Review of nanobody variants against a decapod acylphosphatase

The surface covered by the binder consisted of one face of a helix and the edge of the neighbouring beta sheet in an acylphosphatase from Decapoda. The binder was a nanobody (VHH) of 124 residues. Nothing was measured at the bench; all structures and outcomes here were computed predictions.

Target sequence: MEVVSLDFEVFGKVQGCNFTKVAKEKADGLGITGWIKNMKTGTVAGRIQGNKTVVDQMVKWLSEEGSPGCHIDRCQLTNQQAIIRPDYPNFSLKF

Starting nanobody: DVQLVESGGGLVQPGGSLRLSCAASGFKVSDYTVGWFRQAPGKEREFIGAIIGKKGILMYAVSEKGRFTISRDNSKNTLYLQMNSLRPEDTAVYYCAAKKSNFIDMTESSFDYWGQGTLVTVSS

A model of the two together, with the target as the first chain:
Amino acid sequence: MEVVSLDFEVFGKVQGCNFTKVAKEKADGLGITGWIKNMKTGTVAGRIQGNKTVVDQMVKWLSEEGSPGCHIDRCQLTNQQAIIRPDYPNFSLKF
Amino acid sequence: DVQLVESGGGLVQPGGSLRLSCAASGFKVSDYTVGWFRQAPGKEREFIGAIIGKKGILMYAVSEKGRFTISRDNSKNTLYLQMNSLRPEDTAVYYCAAKKSNFIDMTESSFDYWGQGTLVTVSS
Repeated sequence: MEVVSLDFEVFGKVQGCNFTKVAKEKADGLGITGWIKNMKTGTVAGRIQGNKTVVDQMVKWLSEEGSPGCHIDRCQLTNQQAIIRPDYPNFSLKF
Repeated sequence: DVQLVESGGGLVQPGGSLRLSCAASGFKVSDYTVGWFRQAPGKEREFIGAIIGKKGILMYAVSEKGRFTISRDNSKNTLYLQMNSLRPEDTAVYYCAAKKSNFIDMTESSFDYWGQGTLVTVSS
């Protein structure tokens, strides 16, 4: 099954509300690998890799739902690629 | 009767800028996935980027190091492509495309509606 890789950045009131922790729980439940980080600019950014179906579900969560208490203004995606296998063994929080 | 009409193409020198417009009718750009493709002579149609649905998720197929920016104006029902720092290899026919689907599949075949294209020529 094809592995999709893409980068994301979430804009809004998204830091200080457990966004990255809840994102890891969601990604682990979907079998998504990659990473997520709070950016110095106030956004949350990262990379997700997985099959097309789970990547689509994760994108919808990142752009529309988020964690309780966060407010998502917009989500930007870049570098969508088909790759042979995941580059990461799990989904990690970066600091 | 969905219609997409591109405009703004032309001849520009390397390093120059152009802004392309895609006027849409028959649907609201805010309800669809709308995006840009290009096709250089003798090459396959290449995805540039898109804005997805009401939430306006931006997707870019390849990092152009910030040279290309996609935006939309819902009040004018229009999609834009701002191209900066143009290079001769950017010479192509640029197409606006649309689909109702909210899936992130950006293959050419996933798009249902296409404009006629606008030619951009980058030449010294």

Numbering runs sequentially along each chain and follows no antibody scheme. Every substitution was made in the nanobody, and each variant was compared with its parent, the best design at that point. The starting design could not be placed reliably on the target.

The thing to know about I104N, in CDR3, is that it weakened the predicted interaction. It exchanged a hydrophobic side chain for a polar amide, but neither parent nor variant had a dependable pose, so no contact could be blamed.

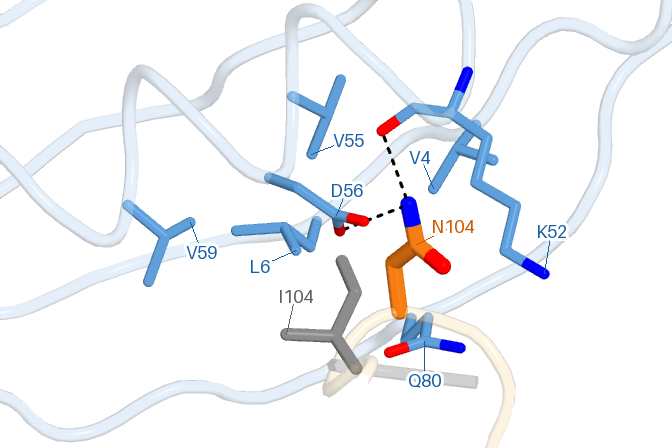
I104N, with the old side chain in gray, the new one in orange and target residues, including K52, D56 and V59, in blue. Only one of the repeated predictions is pictured each time, with dashes for its possible hydrogen bonds; the text counts only contacts that most of the models share.

Predicted binding deteriorated after F103V, also in CDR3. An aromatic ring gave way to a small branched side chain, and the complex remained too uncertain to show what the ring had contributed.

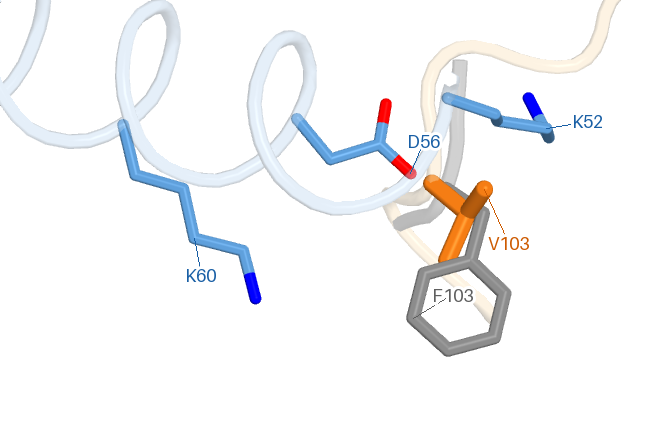
F103V with target residues K52, D56 and K60.

Against the parent, F103H was predicted to leave binding about the same, and it was not adopted. There were still no trustworthy contacts, although the contrast with valine suggested that a flat ring mattered at this position.

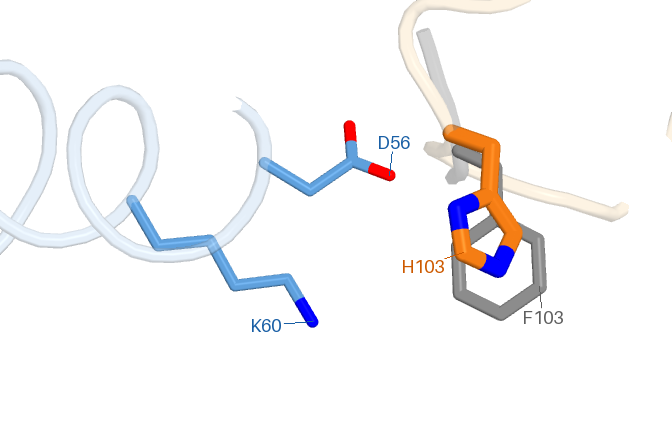
F103H with target residues D56 and K60.

M59Y, in CDR2, weakened the modelled interaction. Tyrosine is bulkier and less flexible than methionine, but with the nanobody's placement unresolved, a poor fit was only a possibility.

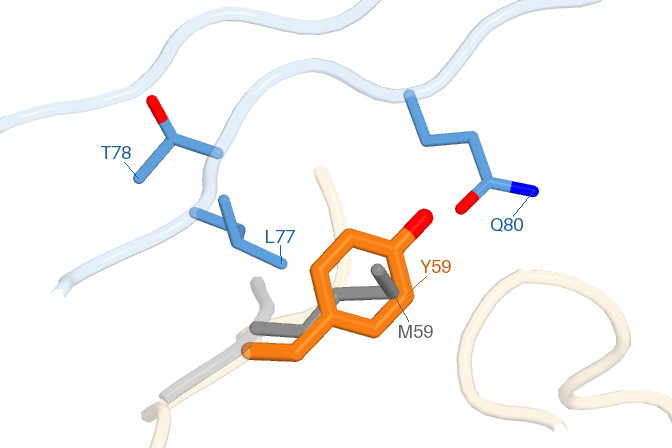
M59Y with target residues L77, T78 and Q80.

Computed binding declined after L58R, which put a long, positively charged side chain into CDR2. No reliable structure emerged to explain the loss, and the starting design remained the parent.

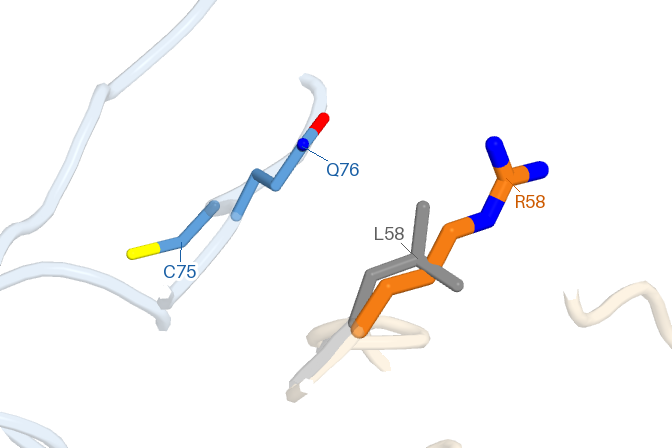
L58R with target residues C75 and Q76.

Against that parent, N102T in CDR3 was predicted to make a far better binder, and it was carried forward. The nanobody now had a well-defined pose, in which its T102 made a backbone hydrogen bond to target K60. That bond alone did not explain the preference for threonine. Its beta-branched side chain restricts the backbone more than asparagine does, and may have favored a loop shape suited to the target helix.

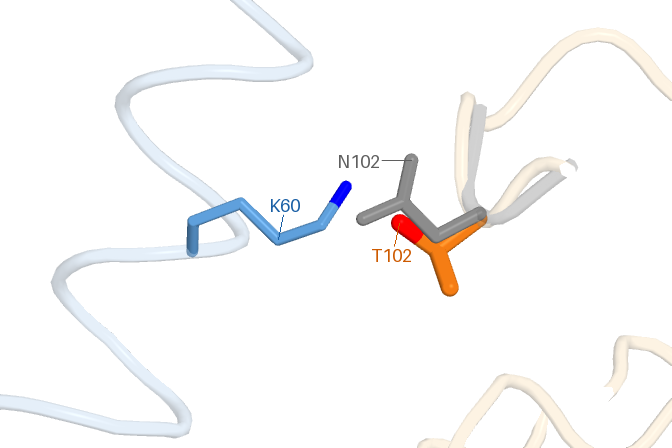
N102T with target residue K60.

I57V, in CDR2, strengthened the predicted interaction and was kept alongside N102T. Isoleucine had rested against target V59 and S63 in the helix and L77 in the strand, whereas valine lay against target C75 and L77. Elsewhere, binder M59 gained contact with target L6, and binder Y60 and V62 formed main-chain hydrogen bonds with the backbone of target Q80. Shortening the side chain by one carbon probably let this stretch of the nanobody settle along the sheet edge.

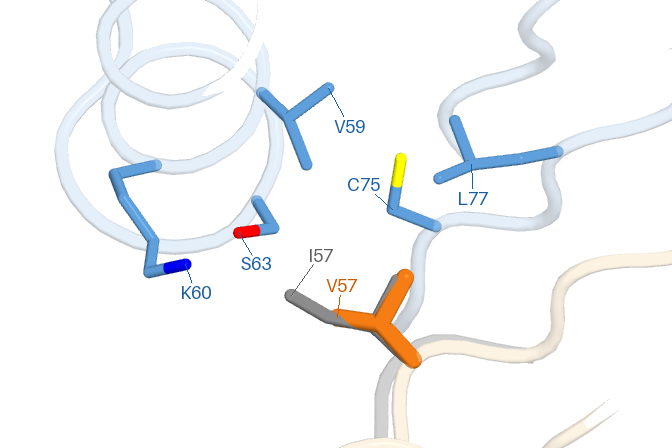
I57V with target residues V59, S63, C75 and L77.

When I104N was made in this new parent, predicted binding deteriorated sharply. The isoleucine had packed against target D56 and V59 and made a backbone hydrogen bond to D56; with asparagine, the nanobody could no longer be positioned with confidence. A polar amide was presumably a poor replacement for a hydrocarbon group covering a nonpolar part of the helix.

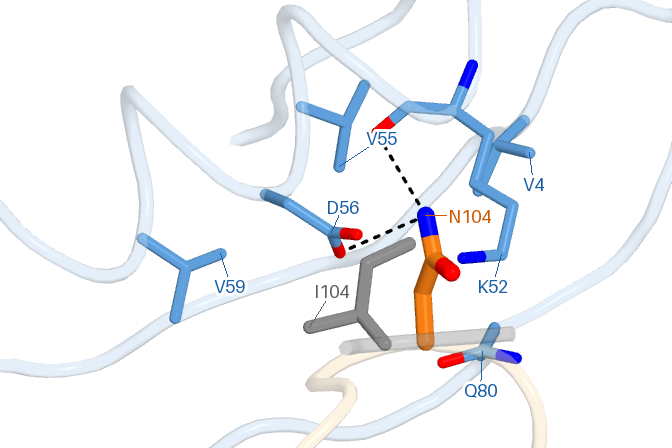
I104N with target residues K52, V55, D56 and V59.

Compared with the parent, I104Y was expected to give a much poorer binder. Tyrosine still touched target D56, but lost the contact with target V59 and made its backbone hydrogen bond to target Q80 instead. Binder M59 parted from target L6, and the backbone bonds from binder Y60 and V62 to target Q80 disappeared. The ring seemed too large for the space isoleucine had filled, with effects reaching the sheet edge.

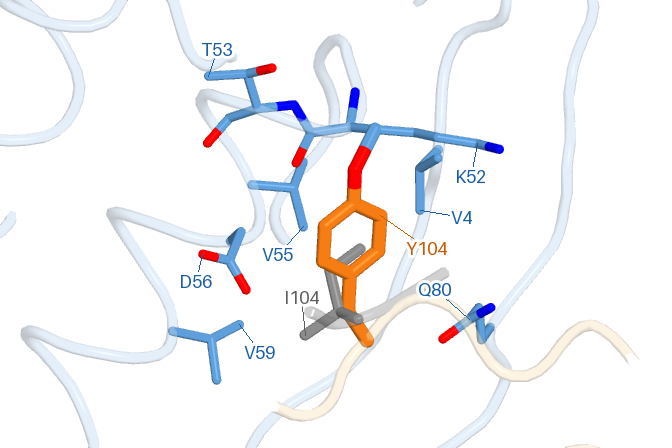
I104Y with target residues K52, D56, V59 and Q80.

The point about L58T is that it strengthened the modelled interaction, and it joined N102T and I57V in the parent. Leucine and threonine made the same backbone-to-backbone hydrogen bonds with target C75 and L77, so the contacts did not account for the gain. Threonine favors an extended strand conformation more than leucine or the earlier arginine does, and it may have steadied the existing pairing.

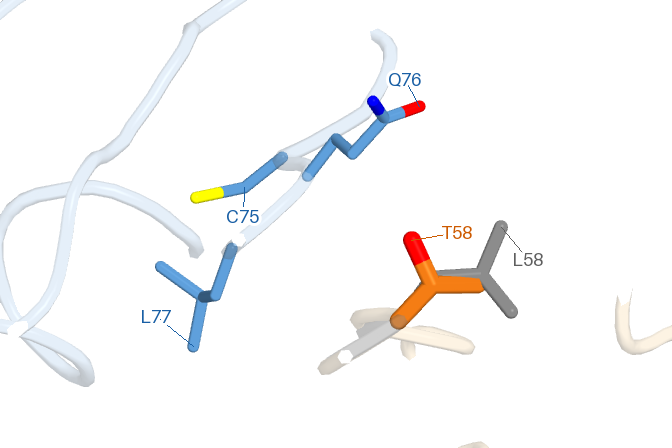
L58T with target residues C75, Q76 and L77.

Predicted binding fell steeply after K55P in CDR2. Proline, like lysine, lay against target E64, and binder T102 gained a hydrogen bond to target K60. However, binder F47 lost contact with target Q80, binder M59 with target L6, and binder Y60 gave up its backbone bond with target N79. These distant losses suggested that proline's rigid ring had altered the loop and shifted the strand that followed it.

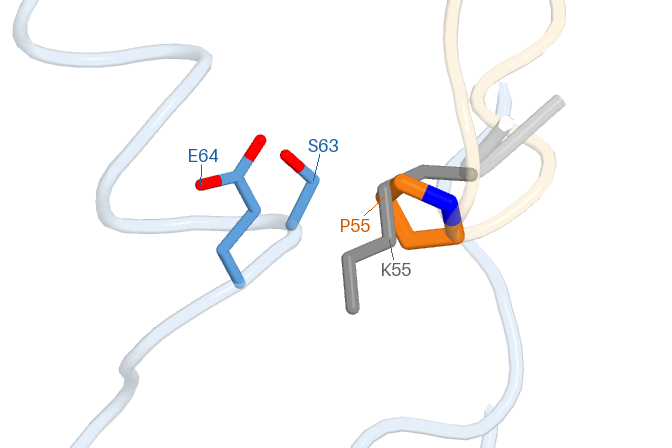
K55P with target residues S63 and E64.

Against the parent, F103D was predicted to leave the nanobody a poorer binder. Phenylalanine had lain across target K52, T53 and D56, while aspartate only grazed target D56 and K60. The lost packing was the likely cause, perhaps compounded by a negative charge close to target D56.

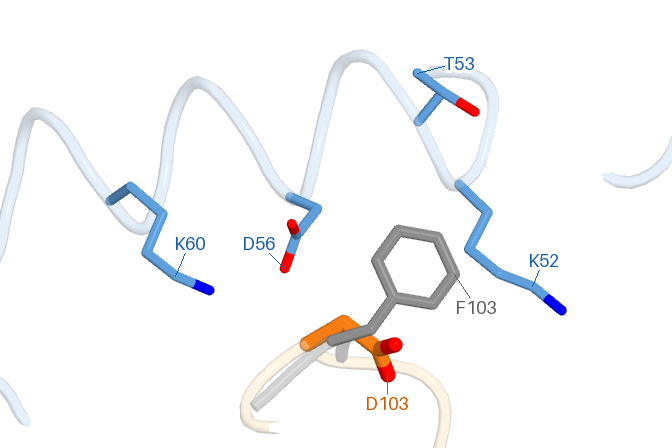
F103D with target residues K52, T53, D56 and K60.

K55E greatly weakened the computed interaction. The lysine had sat against target E64, and the glutamate variant had no dependable pose. Repulsion between the acidic side chains was a reasonable inference, although the parent's contact had been packing and not a salt bridge. Proline had also removed the positive charge, so that loss may have contributed to both results.

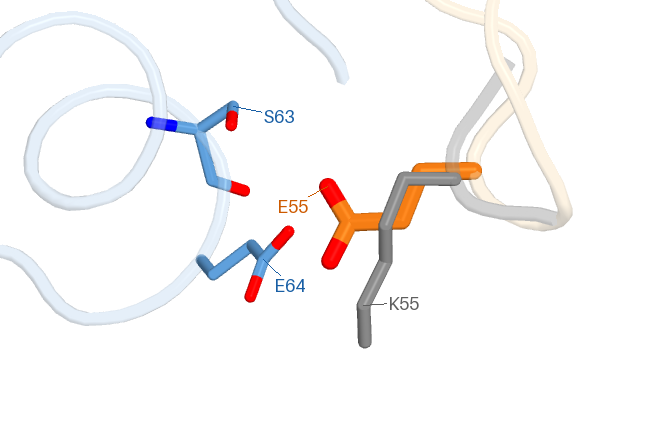
K55E laid onto the parent's pose, with target residues S63 and E64.

Modelled binding worsened after M59V. Methionine had reached target L6, L77 and Q80; valine kept L77 and Q80 but missed L6, and binder F47 also lost its contact with target Q80. Taken with the earlier tyrosine variant, this suggested a need for both length and flexibility at the position.

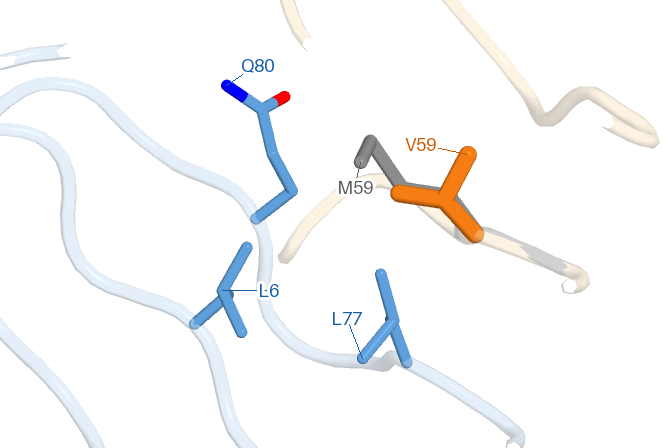
M59V with target residues L6, L77 and Q80.

Relative to the parent, F103S was expected to yield a poorer binder. In place of the ring's packing against target K52, T53 and D56, serine made only glancing contact with target D56 and K60. Since serine is uncharged, loss of the ring offered a simpler explanation than repulsion, and it also fitted the valine, aspartate and histidine results.

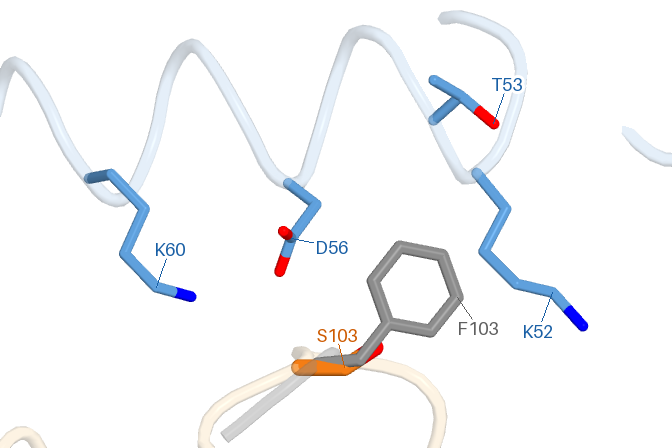
F103S with target residues K52, T53, D56 and K60.

D105N, in CDR3, weakened the predicted interaction. Aspartate had packed against target K52 and formed a salt bridge with it, whereas asparagine scarcely reached that lysine. Binder F47 again came away from target Q80. Because aspartate and asparagine are nearly the same size, the missing charge was the most plausible cause.

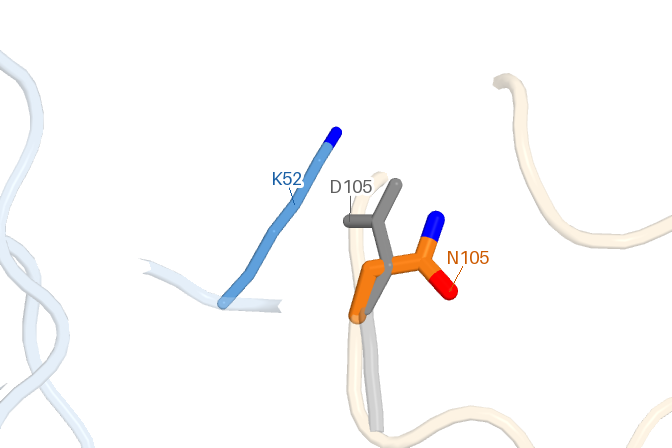
D105N with target residue K52.

The best design overall carried N102T, I57V and L58T. It had a confidently modelled interface and was predicted to bind far better than the starting nanobody.

Final nanobody: DVQLVESGGGLVQPGGSLRLSCAASGFKVSDYTVGWFRQAPGKEREFIGAIIGKKGVTMYAVSEKGRFTISRDNSKNTLYLQMNSLRPEDTAVYYCAAKKSTFIDMTESSFDYWGQGTLVTVSS

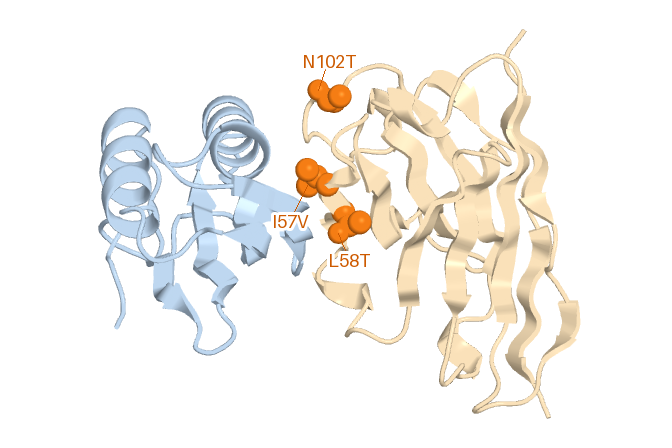
The whole final complex, with the target in pale blue, the binder in pale orange and the side chains that differ from the start as orange spheres.

Along the target's sheet edge, the predictions favored a binder that paired backbone to backbone: binder T58 with target C75 and L77, binder Y60 with target L77, N79 and Q80, and binder V62 with target Q80. The preferred binder side chains there were a compact valine at 57, a strand-forming threonine at 58 and a flexible methionine at 59, long enough to reach target L6. Framework residues F47, Y60 and V62 took part in the interface, but their side-chain preferences were not tested.

Along the target helix, the predictions favored threonine at binder position 102, an aromatic ring at 103 over target K52, T53 and D56, and an aliphatic isoleucine at 104 against target V59. They also favored complementary charges at the ends of the helix, with binder D105 at target K52 and binder K55 beside target E64. The substitutions most to be avoided were proline or glutamate at 55 and asparagine or tyrosine at 104. Smaller but clear predicted penalties followed arginine at 58, valine or tyrosine at 59, a small side chain at 103, and a neutral amide at 105.